Designing an antibody against a Sphingomonadales acyl carrier protein

Our target is an acyl carrier protein from Sphingomonadales: MPVVTIEQLGEIVRDVFDDEVAEITEETTARDVEGWDSLNHIRFMVTVEQRFNVRFTSREVESLHNVGDLLKALNSKSPS

Our starting antibody Fv, with each chain numbered sequentially, is: VH: QVQLVQSGAELKKPGSSVKVSCKASGYDLTYEVMNWVKQAPGQGLEWIGRILARYDDIHYNQDFKDKATLTVDKSTNTAYMELSSLRSEDTAVYYCAREFKTSFADWGQGTLVTVSS VL: DIQMTQSPSTLSASVGDRVTITCKASENISKRLSWYQQKPGKAPKLLIYGASKLHTGVPSRFSGSGSGTDFTLTISSLQPDDFATYYCGQYKDDTYTFGQGTKVEVK

Structure prediction before any mutation:
């Protein structure tokens, strides 16, 4: 899998939360995005898994606090 | 093409249980939210609950948390809803529905469960 | 629980009529509302999601509007295929509640 970029994650955020989301940074948390509740968080994580062909455990999902954590975790699951 | 095919009609006695199946094709049920909806005869729609198998994420309408149990068999791509301790007010058509943008875009054909003594 | 109230409960109309159905939420649900069509003996069919977004394959004579608490489904020119019962459904806060339905029947 190629290196995952913040732009690619931004596309998924906009798709899952249905547009009009502000620009995404590595510091972005669920609180910063309208509609990012617990259910939509799970939908988002499943979309990420399928898009990048990776898998997360429930414990890994719980450890992610912002987009930067997710980006780092995704790129650690791909050979760099 | 997405398709949801439910098990056939059931005639049950009070106090028994029933397990309704919903076989999905055209997508992997593991990664998509499945919802269940009740429609009693001549009545509107009532949400029962939803399941996302990937994370064992299950959420019930409070009115159904002691009535319904949702599961997914990943190997057969089939969702199940079990209703326990059946009563006459459980007589209804039950639908499974695949979620799209948090709305119910694809529906099974419905399963009539009749509870009578 | 968020209550959804539809009006009218029953509506008599003729082919070609403009039909308007309303749905009122007991609290602000933003645009987290869908509209469904159901014919007797059939599963519901999604028409509109996000208050105003037309689902794939739904004819353009259907439209939705509203935000907050007041929502409207409009059929610009009623067709024979449109005689059915219509439901709104809200999906705020990981719960789903439906309006009681509006039956559109032949005048």
């Amino acid at each position: 899998m190629p290196v995952v970029t913040i732009e690619q994650l931004g596309e998924i955020v906009r798709d899952v939360f249905d547009d009009e989301v502000a620009e995404i940074t590595e510091e972005t948390t669920a609180r910063d995005v309208e509609g990012w509740d617990s259910l939509n968080h799970i939908r988002f994580m499943v979309t990420v898994e399928q898009r990048f062909n990776v898998r997360f455990t429930s414990r890994e999902v719980e450890s992610l606090h912002n987009v930067g954590d997710l980006l780092k975790a995704l790129n650690s699951k791909s050979p760099s | 093409q997405v398709q949801l095919v439910q098990s056939g009609a059931e005639l049950k006695k009070p106090g028994s249980s029933v397990k309704v199946s919903c076989k999905a094709s055209g997508y992997d049920l593991t990664y998509e939210v499945m919802n269940w909806v009740k429609q009693a005869p001549g009545q509107g729609l009532e949400w029962i609950g939803r399941i996302l198998a990937r994370y064992d994420d299950i959420h019930y309408n409070q009115d159904f948390k002691d009535k319904a149990t949702l599961t997914v068999d990943k190997s057969t791509n089939t969702a199940y809803m079990e209703l326990s301790s059946l009563r006459s007010e459980d007589t209804a058509v039950y639908y499974c529905a695949r979620e799209f943008k948090t709305s119910f875009a694809d529906w099974g054909q419905g399963t009539l469960v009749t509870v009578s003594s | 629980d968020i209550q959804m109230t539809q009006s009218p409960s029953t509506l008599s109309a003729s082919v070609g009529d403009r039909v308007t159905i309303t749905c009122k939420a007991s609290e602000n649900i933003s645009k987290r509302l869908s509209w469904y069509q159901q014919k007797p003996g059939k599963a519901p069919k999604l028409l509109i999601y996000g208050a105003s977004k037309l689902h794939t394959g739904v004819p353009s004579r259907f439209s939705g509007s509203g935000s907050g608490t007041d929502f409207t489904l409009t059929i610009s020119s009623l067709q024979p295929d449109d005689f059915a019962t219509y439901y709104c459904g809200q999906y705020k806060d990981d719960t789903y509640t439906f309006g009681q339905g509006t039956k559109v029947e032949v005048k």

Every structure and outcome here is a model's prediction, and none has been checked by experiment.

We begin with heavy R50Y, in CDR-H2, where the arginine lies against target L39. The modelled interaction gets weaker, and we keep the starting design. The mutant has no reliable placement on the target, so we can only suppose that a rigid ring fits less well here than a flexible, charged chain.

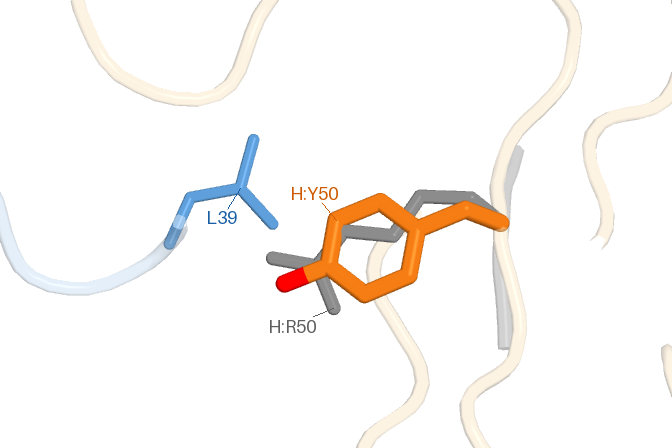
Heavy R50Y beside target L39, with the old side chain in gray, the new one in orange and the target in blue. These views use one predicted model apiece and draw its polar contacts as dashes; some don't hold up in repeat predictions, and the text doesn't count them.

Next comes heavy Y31H, in CDR-H1. The tyrosine rests on target V46 and Q50 and hydrogen-bonds to target R55. Predicted affinity decreases, and the binding geometry becomes uncertain. Histidine is also aromatic, but it is smaller and more polar, so it may cover this stretch of helix less well.

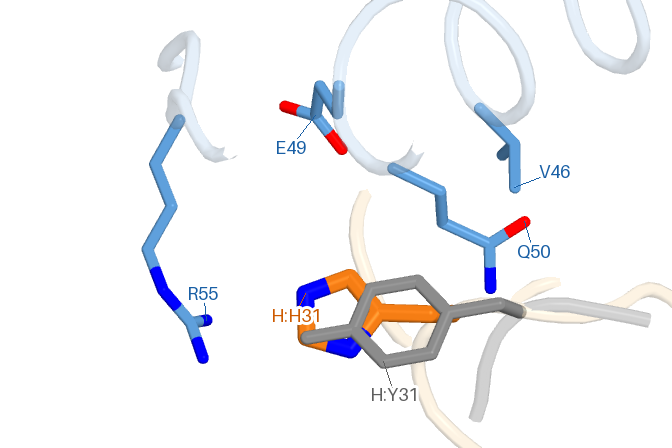
Heavy Y31H with target V46, E49, Q50 and R55.

Now take heavy L52G, R54M, D57G and T102D together. Heavy L52 touches target I42, heavy D57 grazes target L39 and I42, and heavy T102 leans on target R43. Heavy R54 lies along target V46, forms a salt bridge with target E49 and bonds to the backbone of target F56, though it sits near the like charge of target R55. The combination is predicted to destabilize the complex. No dependable structure emerges; losing the leucine's bulk and the arginine's polar contacts could both contribute.

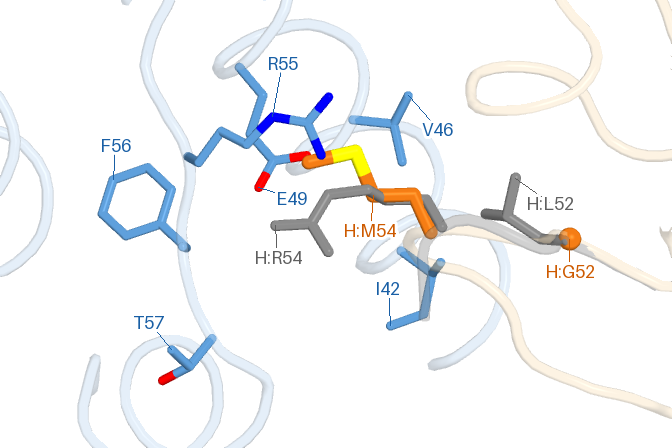
Heavy R54M and L52G, laid onto the earlier design's pose, with target I42, V46, E49, R55, F56 and T57.

Heavy Y31N returns us to the tyrosine that meets target V46, Q50 and R55. The modelled interaction is weaker than for the starting design, and the new contacts cannot be trusted. Asparagine and histidine can both form hydrogen bonds, which suggests that what they lack is tyrosine's reach and broad surface.

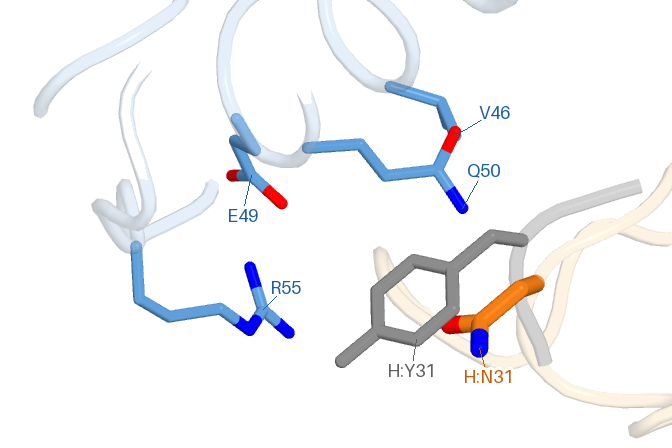
Heavy Y31N with target V46, E49, Q50 and R55.

In CDR-H3, we pair heavy T102N with heavy A105G. The threonine sits against target R43, while the alanine has no lasting contact. Predicted affinity increases, making this the best design so far, and both swaps carry forward. Heavy N102 now hydrogen-bonds to target N40, although light Y96 loses its bond to target R43. The new amide contact is a plausible cause, but this mutant alone cannot separate the two swaps.

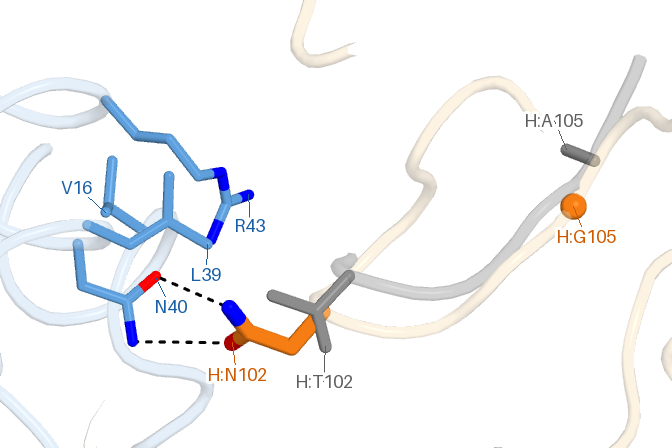
Heavy T102N and A105G with target V16, L39, N40 and R43.

Light H55F changes a CDR-L2 histidine that makes no consistent contact with the target. Predicted affinity is essentially unchanged, and the swap is not kept. The phenylalanine doesn't engage the target either, which is probably why it matters so little.

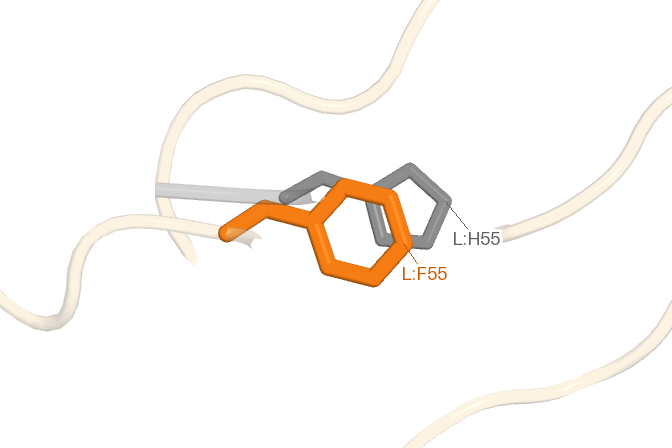
Light H55F, with no target residue near enough to draw.

Consider heavy D57T with light K53R. In the best design so far, the aspartate rests on target I42, and the lysine forms salt bridges with target D18 and E20. The pair is predicted to destabilize the complex. The threonine only brushes target L39 and I42, and the arginine keeps target D18 but loses E20. Light D94 also moves near the like charge of target D37. These costs seem to outweigh new contacts with target L39 elsewhere.

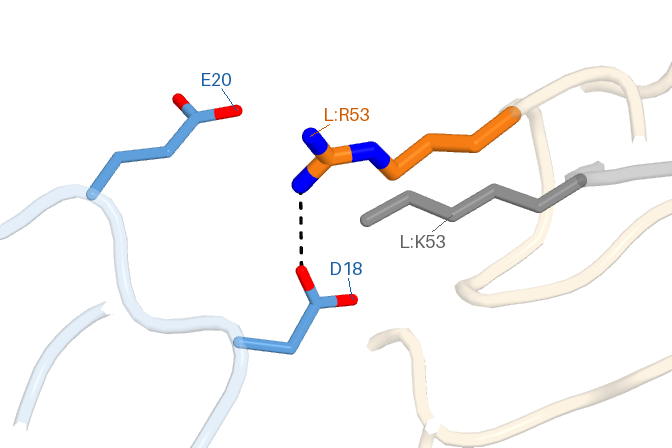
Light K53R with target D18 and E20.

Another mutant combines heavy L52K and D57S with light Y91F and D93S. Both heavy residues contact target I42, and both light residues skim target D37. The modelled interaction gets much weaker, with no credible bound arrangement. A lysine's charge against the hydrophobic target I42 is a natural suspect, though any of the four swaps could contribute.

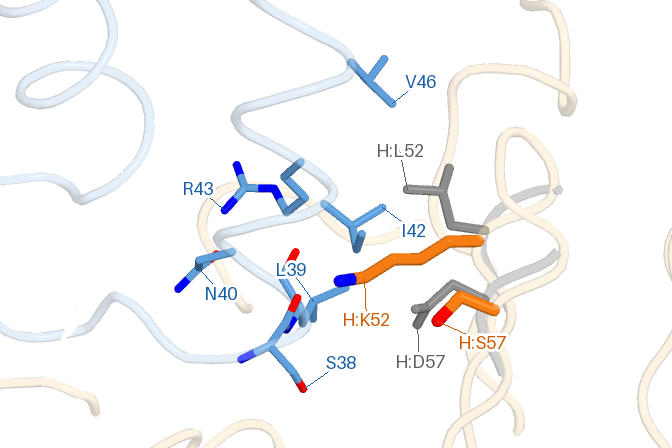
Heavy L52K and D57S, laid onto the earlier design's pose, with target S38, L39, N40, I42, R43 and V46.

Heavy N102T restores threonine in place of the asparagine that bonds to target N40, leaving heavy G105 as it is. Predicted affinity decreases. The threonine hardly reaches target N40 or R43, and heavy V33 loses contact with target R43. This isolates a benefit of the asparagine, most likely its hydrogen bond, and heavy N102 stays.

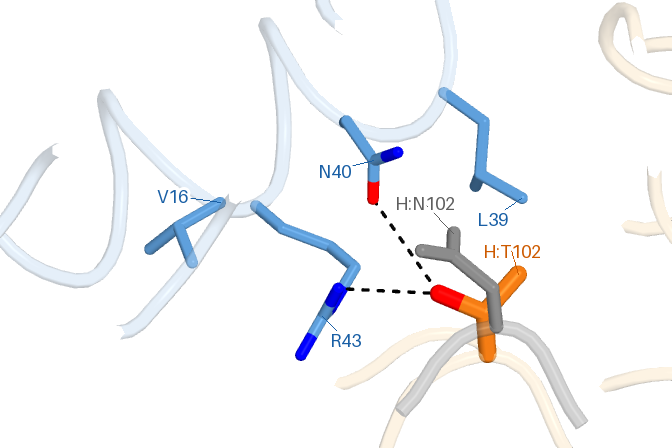
Heavy N102T with target V16, L39, N40 and R43.

Staying in CDR-H3, heavy E99Q replaces a glutamate that lies against target R43 and forms a salt bridge with it. The swap is predicted to stabilize the complex, and it joins the best design so far. The glutamine only grazes target L39 and R43, and heavy V33 loses its contact with that arginine. However, the backbone of heavy K101 now bonds to target R43, light K53 bonds to the backbone of target D18, and heavy Y55 settles against target E49. Perhaps pulling the glutamate's charge out of water costs more than its salt bridge repays.

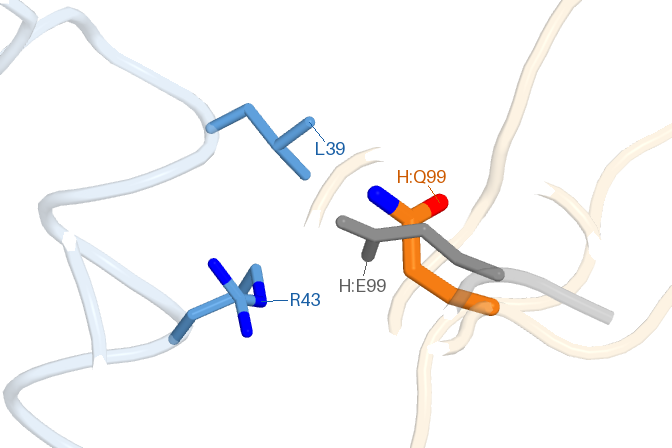
Heavy E99Q with target L39 and R43.

Now we combine heavy L52V with light S30G, R32G and D94V. The leucine contacts target I42, the serine skims target E34, and the arginine forms a salt bridge with that same glutamate. The aspartate touches and hydrogen-bonds to target D37 and L39. The modelled interaction weakens. Both valines preserve the packing, but the glycines leave the target and light V94 lacks the aspartate's hydrogen bonds. Those polar losses may explain the result, despite a new bond from light Y91 to target D37.

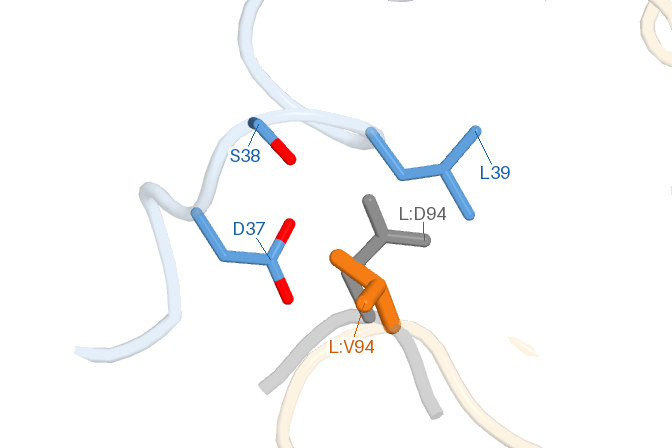
Light D94V with target D37, S38 and L39.

The next mutant carries heavy Q99L and G105Y with light S30G and D93S. Heavy G105 has no regular partner, and the others make only glancing contacts: heavy Q99 with target L39 and R43, light S30 with target E34, and light D93 with target D37. Predicted affinity decreases sharply. The leucine meets target L39, while hydrogen bonds disappear from heavy K101 to target D15 and R43, and from light K53 to target D18. The tyrosine finds no target contact, and its bulk might disturb CDR-H3.

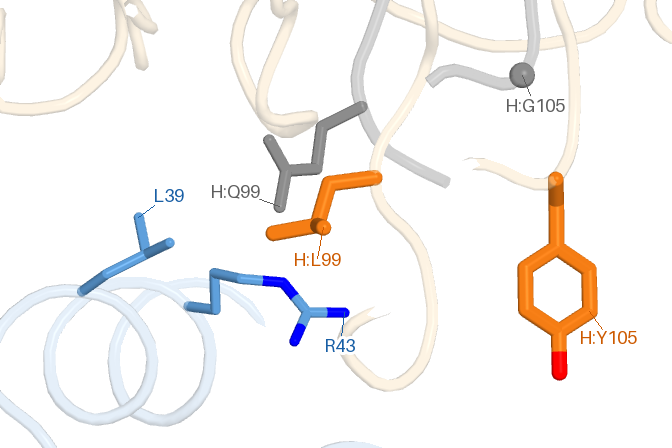
Heavy Q99L and G105Y with target L39 and R43.

What about heavy Q99L alone, replacing the glutamine that brushes target L39 and R43? The modelled interaction holds about level, and we keep glutamine. Leucine nestles against both target residues, perhaps offsetting the loss of the same hydrogen bonds as before. So the previous large drop seems to need the other swaps, and heavy position 99 appears to suit an uncharged side chain, polar or not.

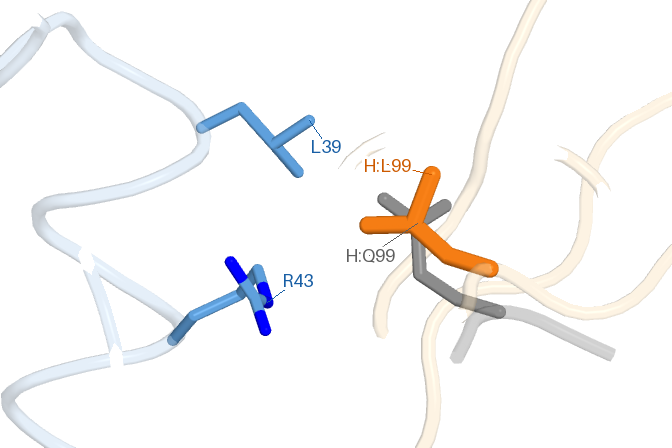
Heavy Q99L with target L39 and R43.

We turn to heavy D28N with light R32H, Y49W and Y91A. Heavy D28 has no persistent contact, and light R32 forms the salt bridge with target E34. Light Y49, a framework residue, skims target D18, to which light Y91 hydrogen-bonds. The modelled interaction gets stronger, and all four swaps enter the best design so far.

The tryptophan now lies against target D18, while the histidine grazes target F17 and E34, and the alanine target D37. Heavy L52 extends to target V46 and the backbone of light D93 bonds to target D37, although heavy K101, light K53 and light D94 give up some hydrogen bonding. The broader ring and the room left by alanine may let the target seat better, but we cannot credit any one swap.

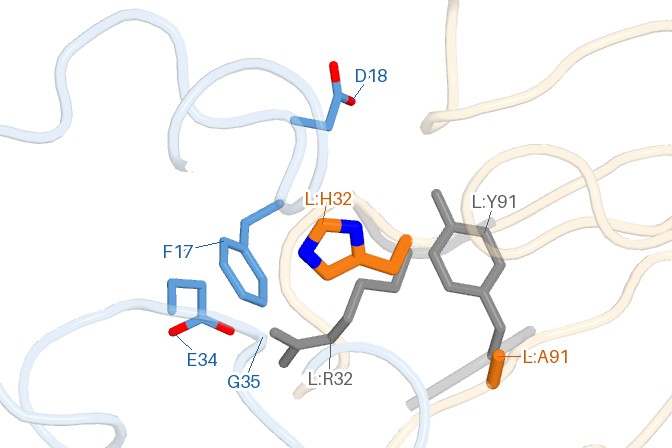
Light R32H and Y91A with target F17, D18, E34 and G35.

Next are heavy L52V, R54E, Y55I and N102P. The leucine covers target I42 and V46, the arginine pairs with target E49, and the asparagine bonds to target N40. The tyrosine sits among target I42, M45, V46, E49 and V61, with hydrogen bonds to target M45, E49 and S58. This set is predicted to destabilize the complex severely. Without a reliable structure we can only infer why: glutamate would repel target E49, isoleucine would fill less of the tyrosine's site, and proline cannot donate a hydrogen bond.

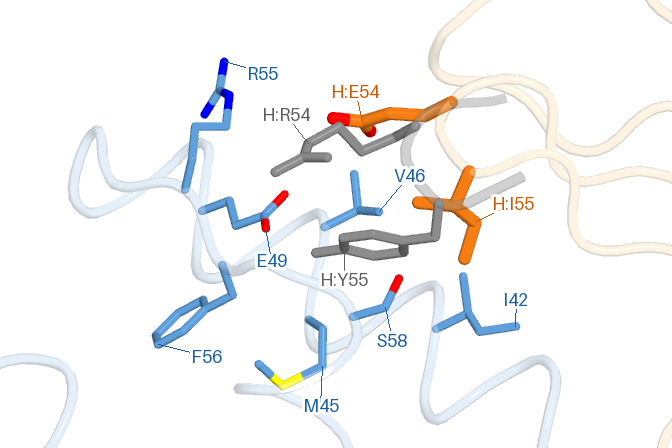
Heavy Y55I and R54E with target I42, M45, V46, E49, R55, F56 and S58.

Heavy N102I comes paired with light D94S. The asparagine bonds to target N40; the aspartate bonds to target S38 and, through its backbone, to target D37, while resting on target L39. We see a large decrease in predicted affinity. The serine still engages target D37 and L39, but the isoleucine has no stable contact, and heavy Y55 and light D93 lose hydrogen bonds. Given the earlier threonine result, losing the bond to target N40 is probably part of the cost.

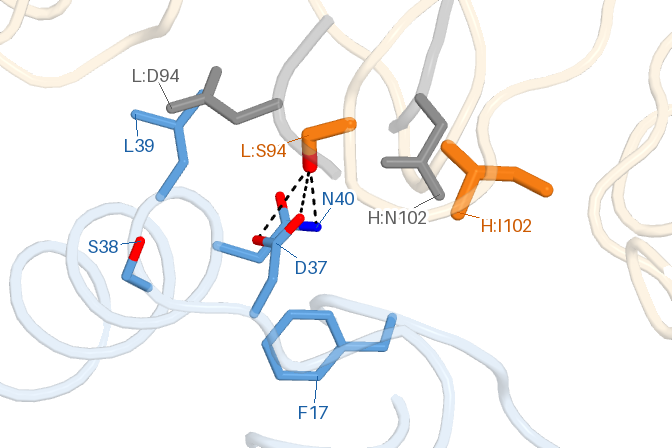
Light D94S and heavy N102I with target F17, D37, S38, L39 and N40.

Take heavy Y31P, R50E and R54Y with light D94S. Heavy Y31 covers target V46 and Q50, heavy R50 skims target S38, L39 and I42, and heavy R54 engages target V46, E49 and F56. Light D94 meets target D37 through L39. The modelled interaction becomes far weaker, and the placement is too uncertain to read. Removing both arginines and adding a glutamate plausibly suits this acidic target poorly, and proline may reshape CDR-H1.

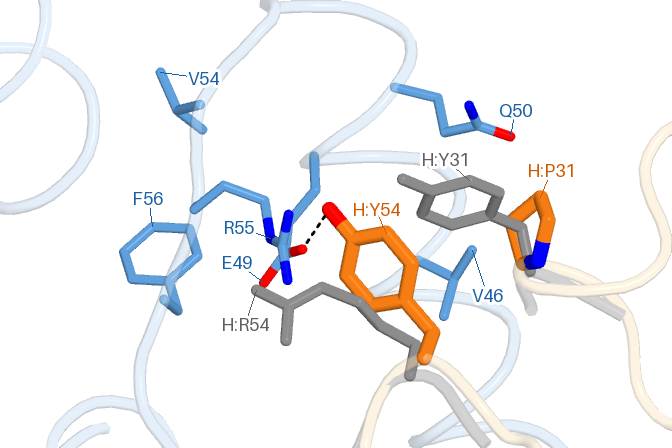
Heavy R54Y and Y31P with target V46, E49, Q50, V54, R55 and F56.

Heavy L52F and light D93F replace the leucine on target I42 and V46 and the aspartate whose backbone bonds to target D37. Predicted affinity decreases greatly. Heavy F52 keeps the same partners, but light F93 scarcely meets target D37. Light D94 slips from its packing against target L39, bonding to that residue's backbone instead and nearing the negative charge of target D37. Heavy Y55 also loses its bond to target M45. The larger rings may nudge their neighbours out of position, though the contacts don't say which matters more.

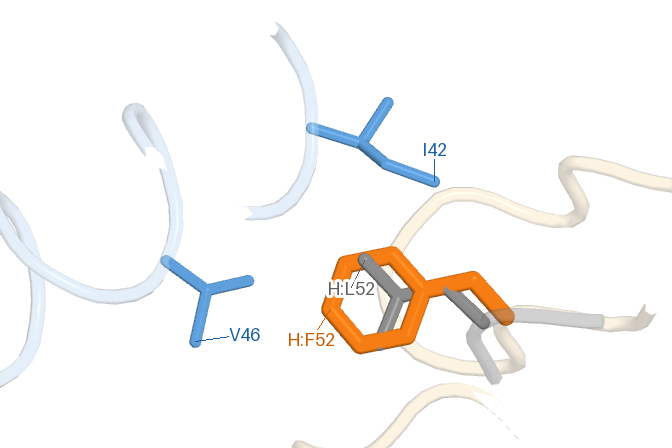
Heavy L52F with target I42 and V46.

The overall best design therefore carries heavy D28N, E99Q, T102N and A105G with light R32H, Y49W and Y91A. Its predicted affinity is far higher than at the start, and its interface is modelled with confidence.

Here is its sequence: VH: QVQLVQSGAELKKPGSSVKVSCKASGYNLTYEVMNWVKQAPGQGLEWIGRILARYDDIHYNQDFKDKATLTVDKSTNTAYMELSSLRSEDTAVYYCARQFKNSFGDWGQGTLVTVSS VL: DIQMTQSPSTLSASVGDRVTITCKASENISKHLSWYQQKPGKAPKLLIWGASKLHTGVPSRFSGSGSGTDFTLTISSLQPDDFATYYCGQAKDDTYTFGQGTKVEVK

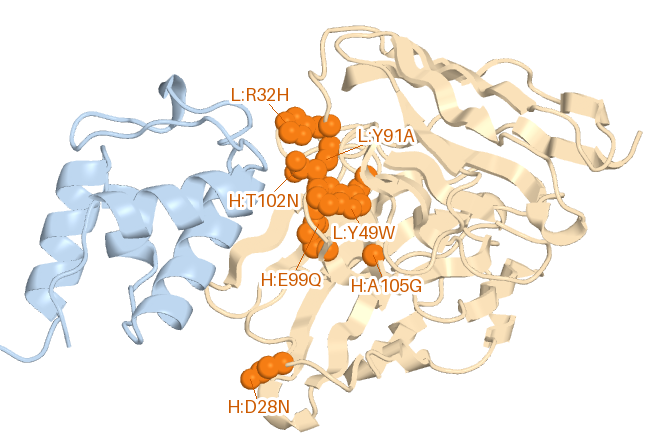
The whole final complex, with the target pale blue, the binder pale orange and the side chains that differ from the start as orange spheres.

So what does this target want? On the helix bearing target I42, M45, V46 and E49, the predictions favor tyrosine at heavy 31, together with a medium-sized hydrophobic residue at heavy 52, arginine at heavy 54 and tyrosine at heavy 55, though those three were only changed in combinations. Around target L39, N40 and R43, they favor arginine over tyrosine at heavy 50, an uncharged side chain at heavy 99 and a hydrogen-bonding asparagine at heavy 102.

Along the acidic surface, the favored design places lysines at heavy 101 and light 53, facing target D15 and D18. It keeps light D93 and D94 beside target D37 through L39, and it takes light W49, H32 and A91 with heavy N28 as a group.

The predictions argue against smaller polar residues at heavy 31 and against giving up heavy N102. More tentatively, they discourage charge or extra bulk at heavy 52, removing the CDR-H2 arginines, and replacing light D93 or D94. They also caution against keeping a salt bridge for its own sake: opposite target R43, the modelled interaction is stronger with a neutral amide.